Mutating a minibinder against a probable chorismate pyruvate-lyase

The target is a probable chorismate pyruvate-lyase from Moraxellaceae: MTSNSFSSTSGLPPTELIPWLNAEGSLTAILEEKAGQPLRVKRSFEGYRSLSLGQKKQLGVRGMMLNRPMLAWIREVQLYGNDDMPWVQAQSIFPLNSLKGQSRRLQHLKNTPIGYVLFKRRRTLPNERFISHTSDGWQRQTCYDWYGRTLMISETFLPAFLTSDL

The starting binder has 63 residues: ETVYSVKIIRNELSDRPGLKPSPSVPRKRRVGDETIVTFVVRVRRNGRIVPVPVTMIFRRRRS

The site on the target combines a strand, Glu128 to Thr134, with a stretch of loop and helix from Gly11 to Glu24. The binder's first strand pairs with the target's strand through backbone hydrogen bonds.

Nothing here is measured in a lab: structures and effects alike come from a model's predictions. Each mutant is made from the template, the best binder so far. Residues belong to the binder unless assigned to the target.

1. V3Y/P26Y/T35I changes Val3, which grazes the target's strand, Pro26, which rests on target Thr15, and Thr35, which lies against target Leu12. The combination probably impairs binding severely and is dropped. The model cannot place the mutant reliably. Losing proline's rigidity may unsettle its loop, but the three effects cannot be separated.

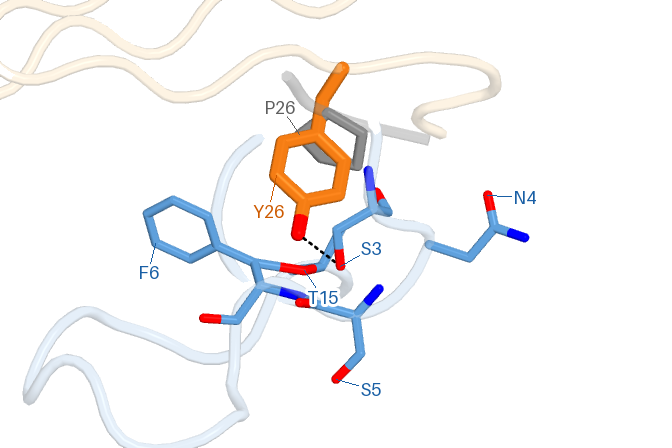
P26Y near target Phe6 and Thr15, with the old side chain in gray, the new one in orange and target residues in blue. Here and below, any dashes link polar atoms that lie close in one sampled model; the text follows the consensus of the predictions, so the two can differ.

2. T2D/K28M/F39S replaces Thr2 and Lys28, both marginal contacts, and Phe39, which covers target Ile18 and Asn22. Judged against the template, the predicted hold is far looser. No dependable complex emerges, plausibly because serine leaves bare the helix surface that the phenyl ring covers.

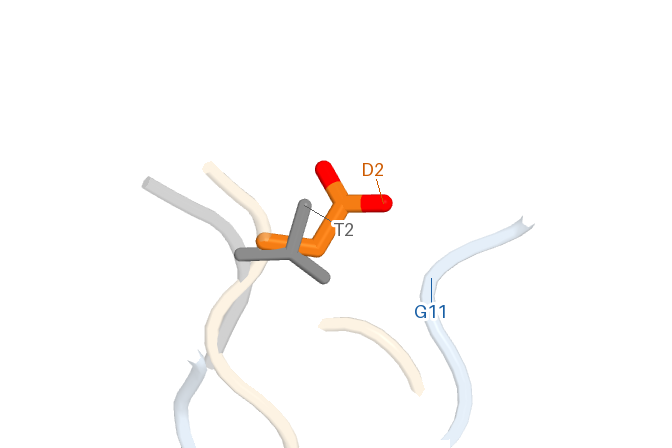
T2D, shown with target Gly11.

3. I8M/P17T/G18D alters Ile8, which brushes target Asn22 and Arg129, and two loop residues with no lasting contact. By the model's reckoning, this is a weaker binder than the template. Its placement is uncertain, and the contacts offer no explanation, though replacing proline and glycine can change a loop's shape.

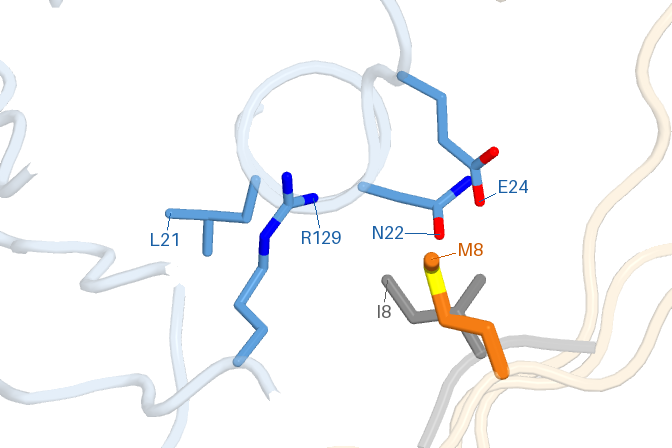
I8M among target Leu21, Asn22, Glu24 and Arg129.

4. Y4W/S5H/E34D changes Tyr4, which lies on target Leu12 and hydrogen-bonds to the backbone of target Gly11, and Ser5, which meets target Phe130. Glu34 has no steady partner. Predicted affinity goes up, and this mutant becomes the template. Trp4 spreads over target Gly11, Leu12 and Ile131 while keeping the strand pairing, and His5 adds a hydrogen bond to target Glu128. The broader ring, the new bond or both may account for the gain.

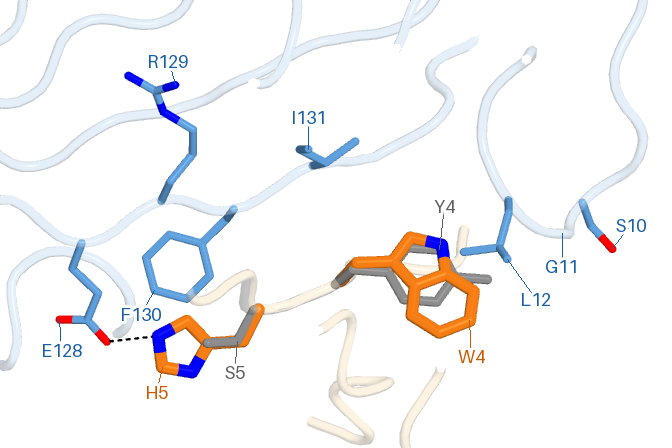
Y4W and S5H with target Gly11, Leu12, Glu128, Phe130 and Ile131.

5. F39M/R45K/F58I exchanges Phe39 on the target's helix, Arg45, which has no stable contact, and Phe58, which sits against target Leu12, Pro13, Ile18 and Ile131. Computed affinity falls sharply, and no binding mode is trustworthy. Both phenylalanine replacements are hydrophobic, which suggests that shape matters too at one or both positions.

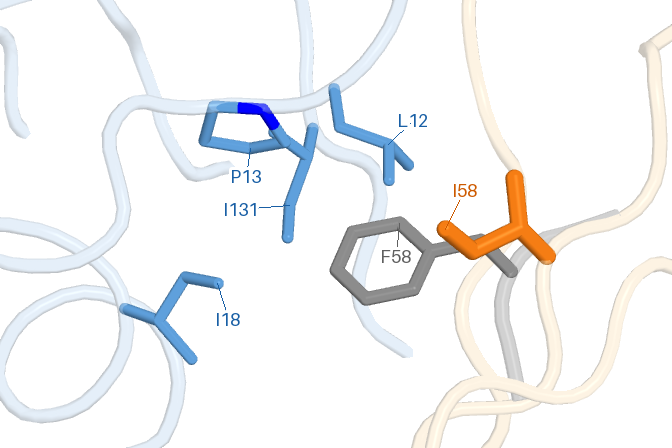
F58I with target Leu12, Pro13, Ile18 and Ile131.

6. E1Q/F39M/F58M changes the same two phenylalanines along with Glu1, which leans on target His133 and Thr134. These mutations probably do great harm to binding. The model finds no convincing arrangement, perhaps because flexible methionines cannot stand in for flat, rigid rings.

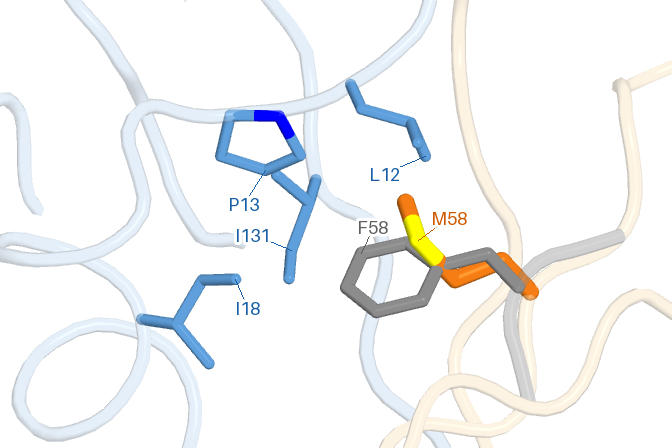
F58M with target Leu12, Pro13, Ile18 and Ile131.

7. V3I/I36V/P51L replaces Val3, now against target Phe130 and Ser132, and two strand residues without regular target contact. The modelled hold is firmer than the template's, so all three mutations are carried forward. Ile3 rests on target Phe130. Elsewhere, Arg45 gains a salt bridge to target Glu24, although Glu12 also brings a like charge near it. The bridge may help, but no single mutation can be credited.

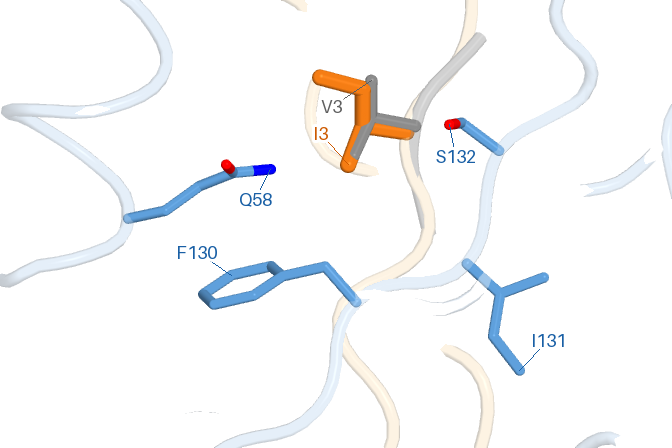
V3I beside target Phe130, Ile131 and Ser132.

8. L19A/V25T/V41N changes Leu19 and Val25, loop residues with no steady partner, and Val41, which skims target Pro19 and Asn22. The model rates this a much weaker binder than the template and cannot settle on its position. The contacts do not explain the loss; removing three hydrophobic side chains together might destabilize the binder itself.

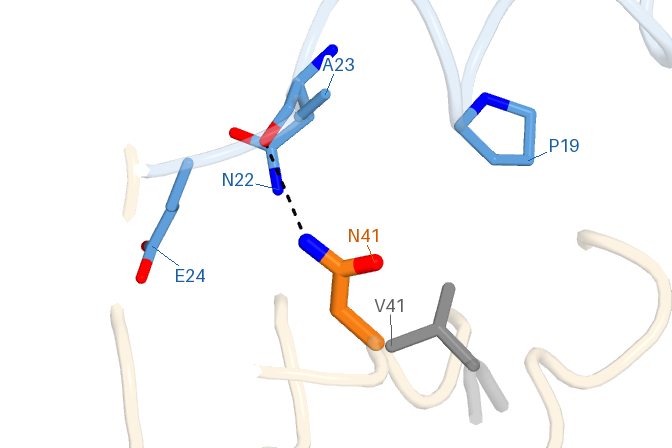
V41N near target Pro19, Asn22, Ala23 and Glu24.

9. I3V/H5F alters two residues that touch target Phe130. Expected affinity is far down, with no reliable complex to inspect. Because valine serves at position 3 in earlier templates, suspicion falls on Phe5, which is bulkier than histidine and cannot hydrogen-bond to target Glu128.

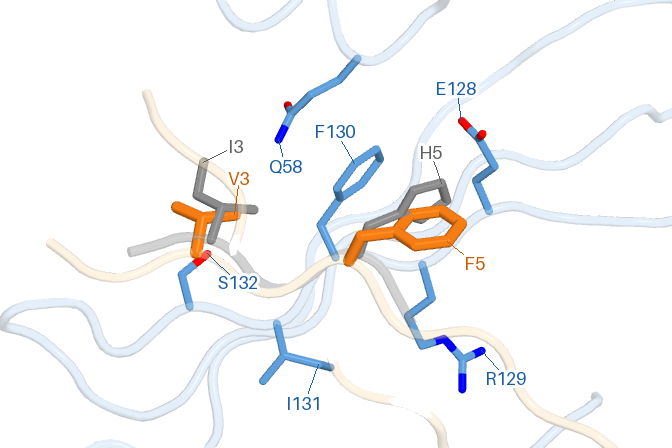
H5F and I3V along the target's strand from Glu128 to Ser132.

10. H5Y/K28H/F39H replaces His5 on target Phe130, Lys28, which hydrogen-bonds to the backbone of target Pro13, and Phe39 on target Ile18, Pro19 and Asn22. Predicted affinity decreases steeply, and the new contacts are uncertain. A polar histidine may suit the largely nonpolar helix patch poorly, but all three mutations disturb existing contacts.

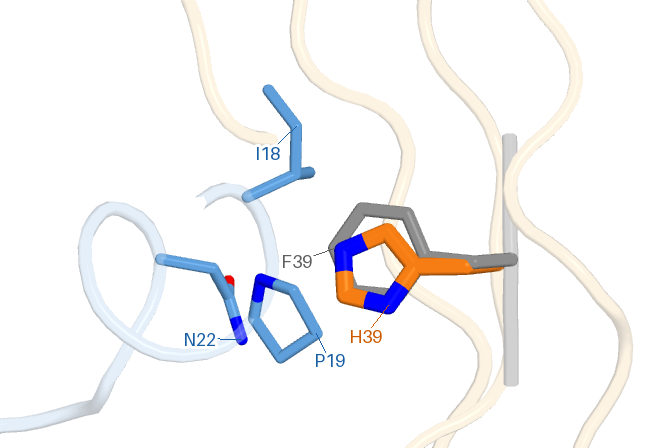
F39H with target Ile18, Pro19 and Asn22, the mutant overlaid on the template's pose.

11. V54S/F58W/R60N changes Phe58 in its hydrophobic patch, plus Val54 and Arg60, which just reach target Asn22 and Ser10 respectively. Binding probably suffers greatly. The model gives no firm placement. Tryptophan may be too large for this patch, although the other two mutations could also weaken the strand that carries it.

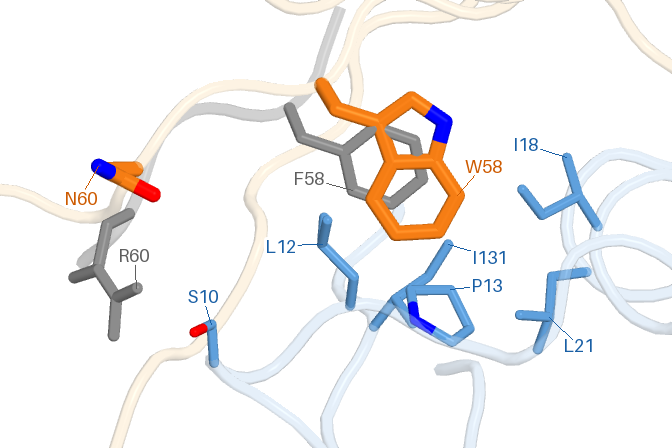
F58W and R60N with target Ser10, Leu12, Pro13, Ile18 and Ile131.

12. E1K/F39R/V54A replaces Phe39 on the helix and two slight contacts, Glu1 near target His133 and Val54 near target Asn22. Compared with the template, the computed grip is much looser, and no clear binding mode appears. Putting charged arginine against target Ile18 and Pro19 is a likely cost.

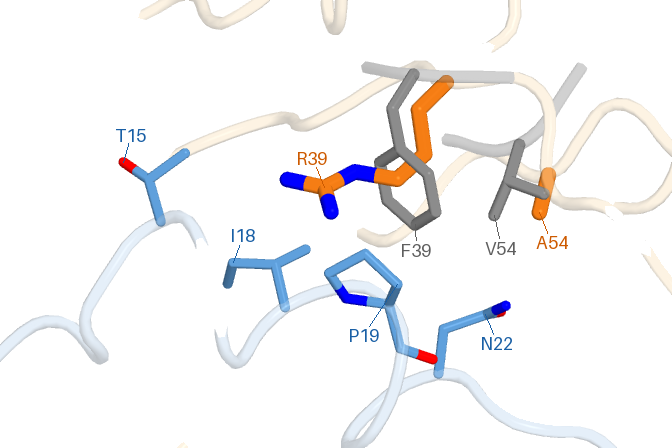
F39R and V54A with target Thr15, Ile18, Pro19 and Asn22, the mutant overlaid on the template's pose.

13. V41I/M56Q/R61Q changes Val41 at the fringe of the site, Met56 on target Leu21 and Asn22, and Arg61 on target Phe130. In the model's estimate, the mutant binds far more weakly than the template. Its position is unresolved. Glutamine is close to methionine in size but polar, so a lost hydrophobic contact with target Leu21 is one possible cause.

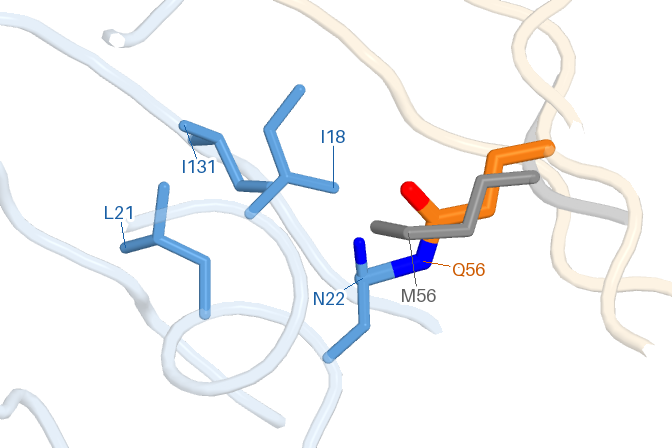
M56Q with target Ile18, Leu21, Asn22 and Ile131.

14. K20R/T35V/R61V alters Lys20, which has no consistent contact, Thr35 on target Leu12, and Arg61 on target Phe130. Predicted affinity is up, making this the new template. Val35 and Val61 keep the same partners, and Arg20 stays unengaged. Both partners are hydrophobic, so valine may match them better than a hydroxyl or a charged group does.

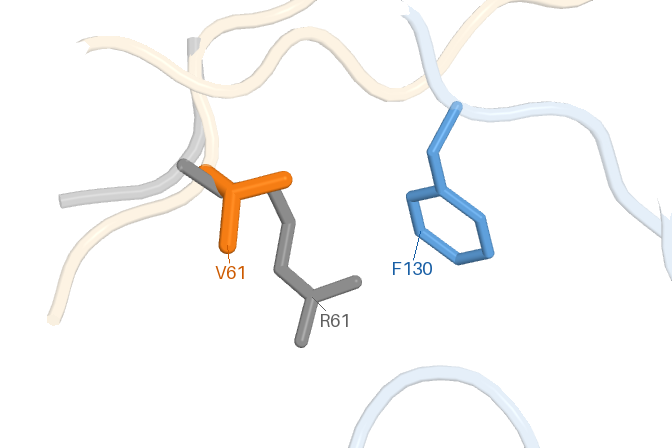
R61V beside target Phe130.

15. E1Q/P53N changes Glu1, in glancing contact with target His133, and Pro53, a strand residue with no steady partner. Modelled affinity increases, and both mutations are kept. Their own contacts hardly change. However, Val54 settles on target Asn22 as Ile8 leaves it, and Glu12 no longer sits close to target Glu24. Removing a proline may let the strand adjust, though E1Q could contribute too.

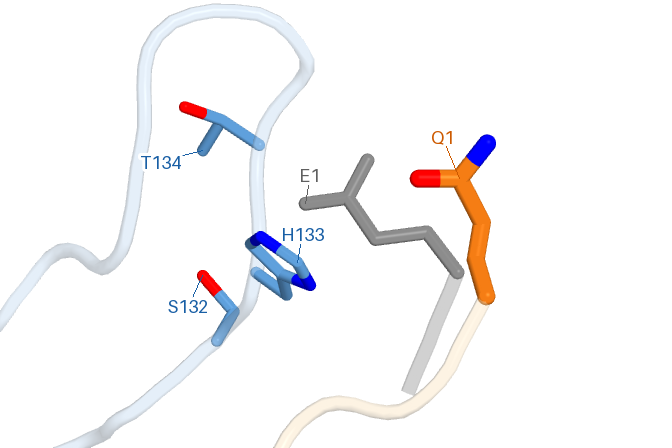
E1Q near target Ser132, His133 and Thr134.

16. P21R/V41N/S63Q replaces Val41, which grazes target Asn22, and Pro21 and Ser63, neither steadily engaged in this template. The set probably makes no real difference to binding, so the template stays. Arg21 finds no partner, Asn41 remains peripheral, and Gln63 only brushes target Lys57. Ile8 and Pro26 lose contact with target Arg129 and Pro19 respectively, at no evident net cost.

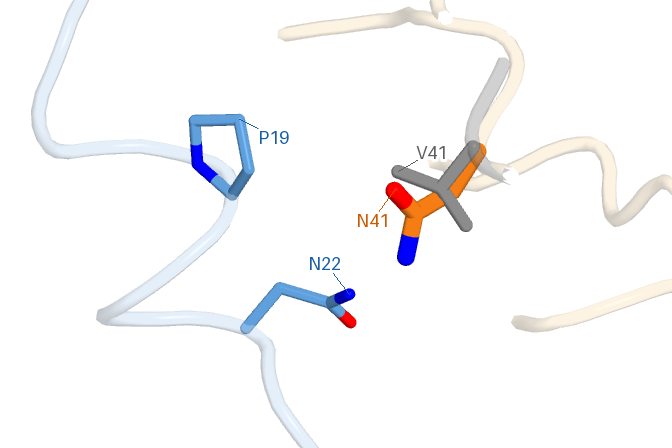
V41N with target Pro19 and Asn22.

17. V37W/V41N/S63Q repeats two of those mutations and changes Val37, which scarcely reaches target Ile18. The predicted hold is firmer than the template's, and this mutant takes its place. Trp37 lies across target Thr15 and Ile18, while Lys28 trades its hydrogen bond to target Pro13 for contact with target Leu12. Since the other two mutations appear in the neutral mutant 16, tryptophan's longer reach is the likeliest source of the gain.

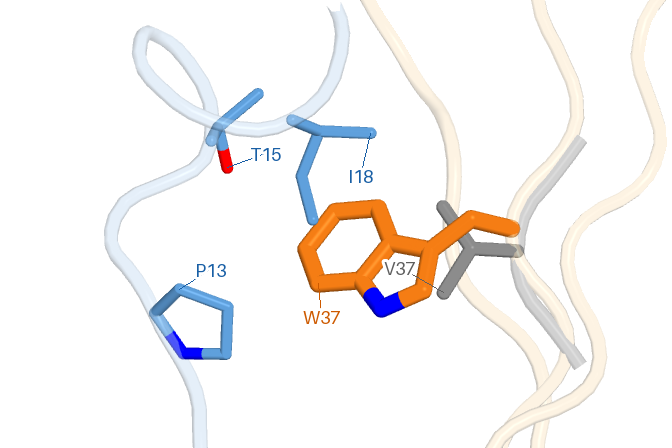
V37W with target Pro13, Thr15 and Ile18.

18. W4F/P26M replaces Trp4, which covers target Gly11, Leu12 and Ile131 and now hydrogen-bonds to that glycine's backbone, and Pro26 on target Thr15, Ile18 and Pro19. By the model's reckoning, the result is a far weaker binder. Met26 keeps proline's partners. Phe4 retains the strand pairing but packs only against target Leu12, and Lys28 and Val61 lose contacts, though Phe58 gains one with target Ile18. A smaller ring with no hydrogen-bond donor is a plausible cause, as is a more flexible loop at position 26.

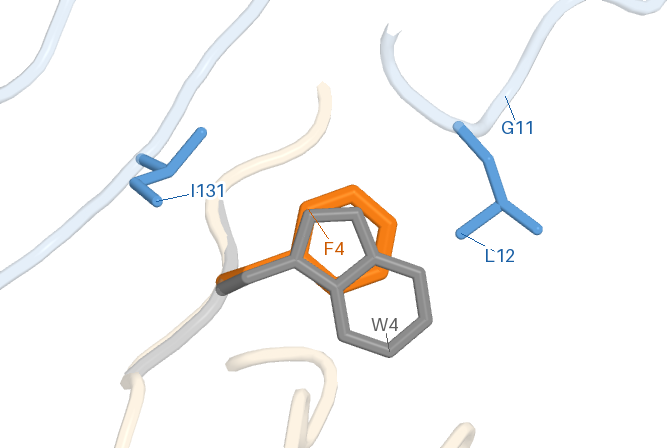
W4F with target Gly11, Leu12 and Ile131.

19. W4P/H5A/F39W changes Trp4, whose backbone pairs with target Ile131, His5, which meets target Glu128 and Phe130, and Phe39 on the helix. Computed affinity is sharply down. The binder adopts a different pose, with Pro4 and Ala5 disengaged and Trp39 against target Tyr48 and Leu71, hydrogen-bonded to the tyrosine's backbone. Proline lacks a backbone NH and may break the strand pairing, so this says little about Trp39 at the original site.

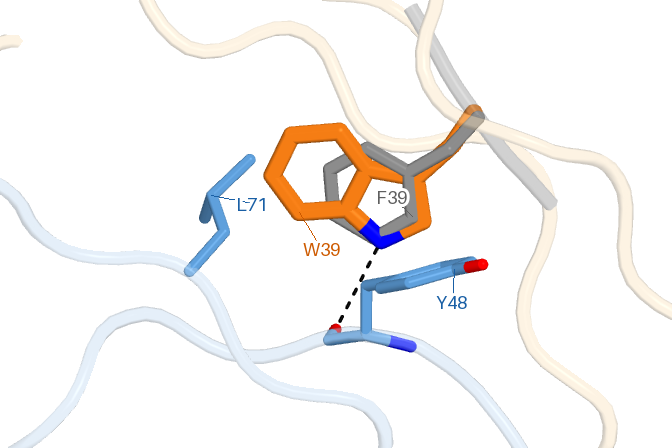
F39W with target Tyr48 and Leu71, the template overlaid on the mutant's pose.

The best design is mutant 17, predicted to bind far better than the starting binder: QTIWHVKIIRNELSDRPGLRPSPSVPRKRRVGDDVVWTFVNRVRRNGRIVLVNVTMIFRRVRQ

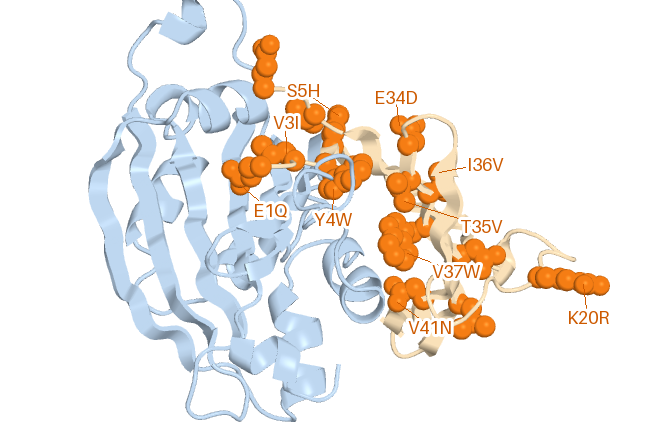
The whole final complex, with the target in pale blue, the binder in pale orange and side chains that differ from the start as orange spheres.

Along the target's strand, the predictions favor backbone pairing from binder positions 4 and 6 to target Ile131 and Arg129. Position 4 does best with tryptophan, a large ring that can also donate a hydrogen bond, and position 5 with histidine, which can bond to target Glu128. Branched hydrophobic residues suit positions 3 and 61 beside target Phe130, and valine suits position 35 beside target Leu12.

On the target's loop and helix, they favor a nonpolar cover of Pro26, Trp37, Phe39, Val54, Met56 and Phe58. At the polar edge, Arg10 hydrogen-bonds to target Asn22 and Arg45 forms a salt bridge with target Glu24.

The predictions argue against replacing Phe39, Phe58 or Pro26, even with other hydrophobic or aromatic residues. They also disfavor phenylalanine or proline at position 4, phenylalanine or tyrosine at 5, and glutamine at 56. Because every mutant carries several mutations, each of these preferences remains an inference.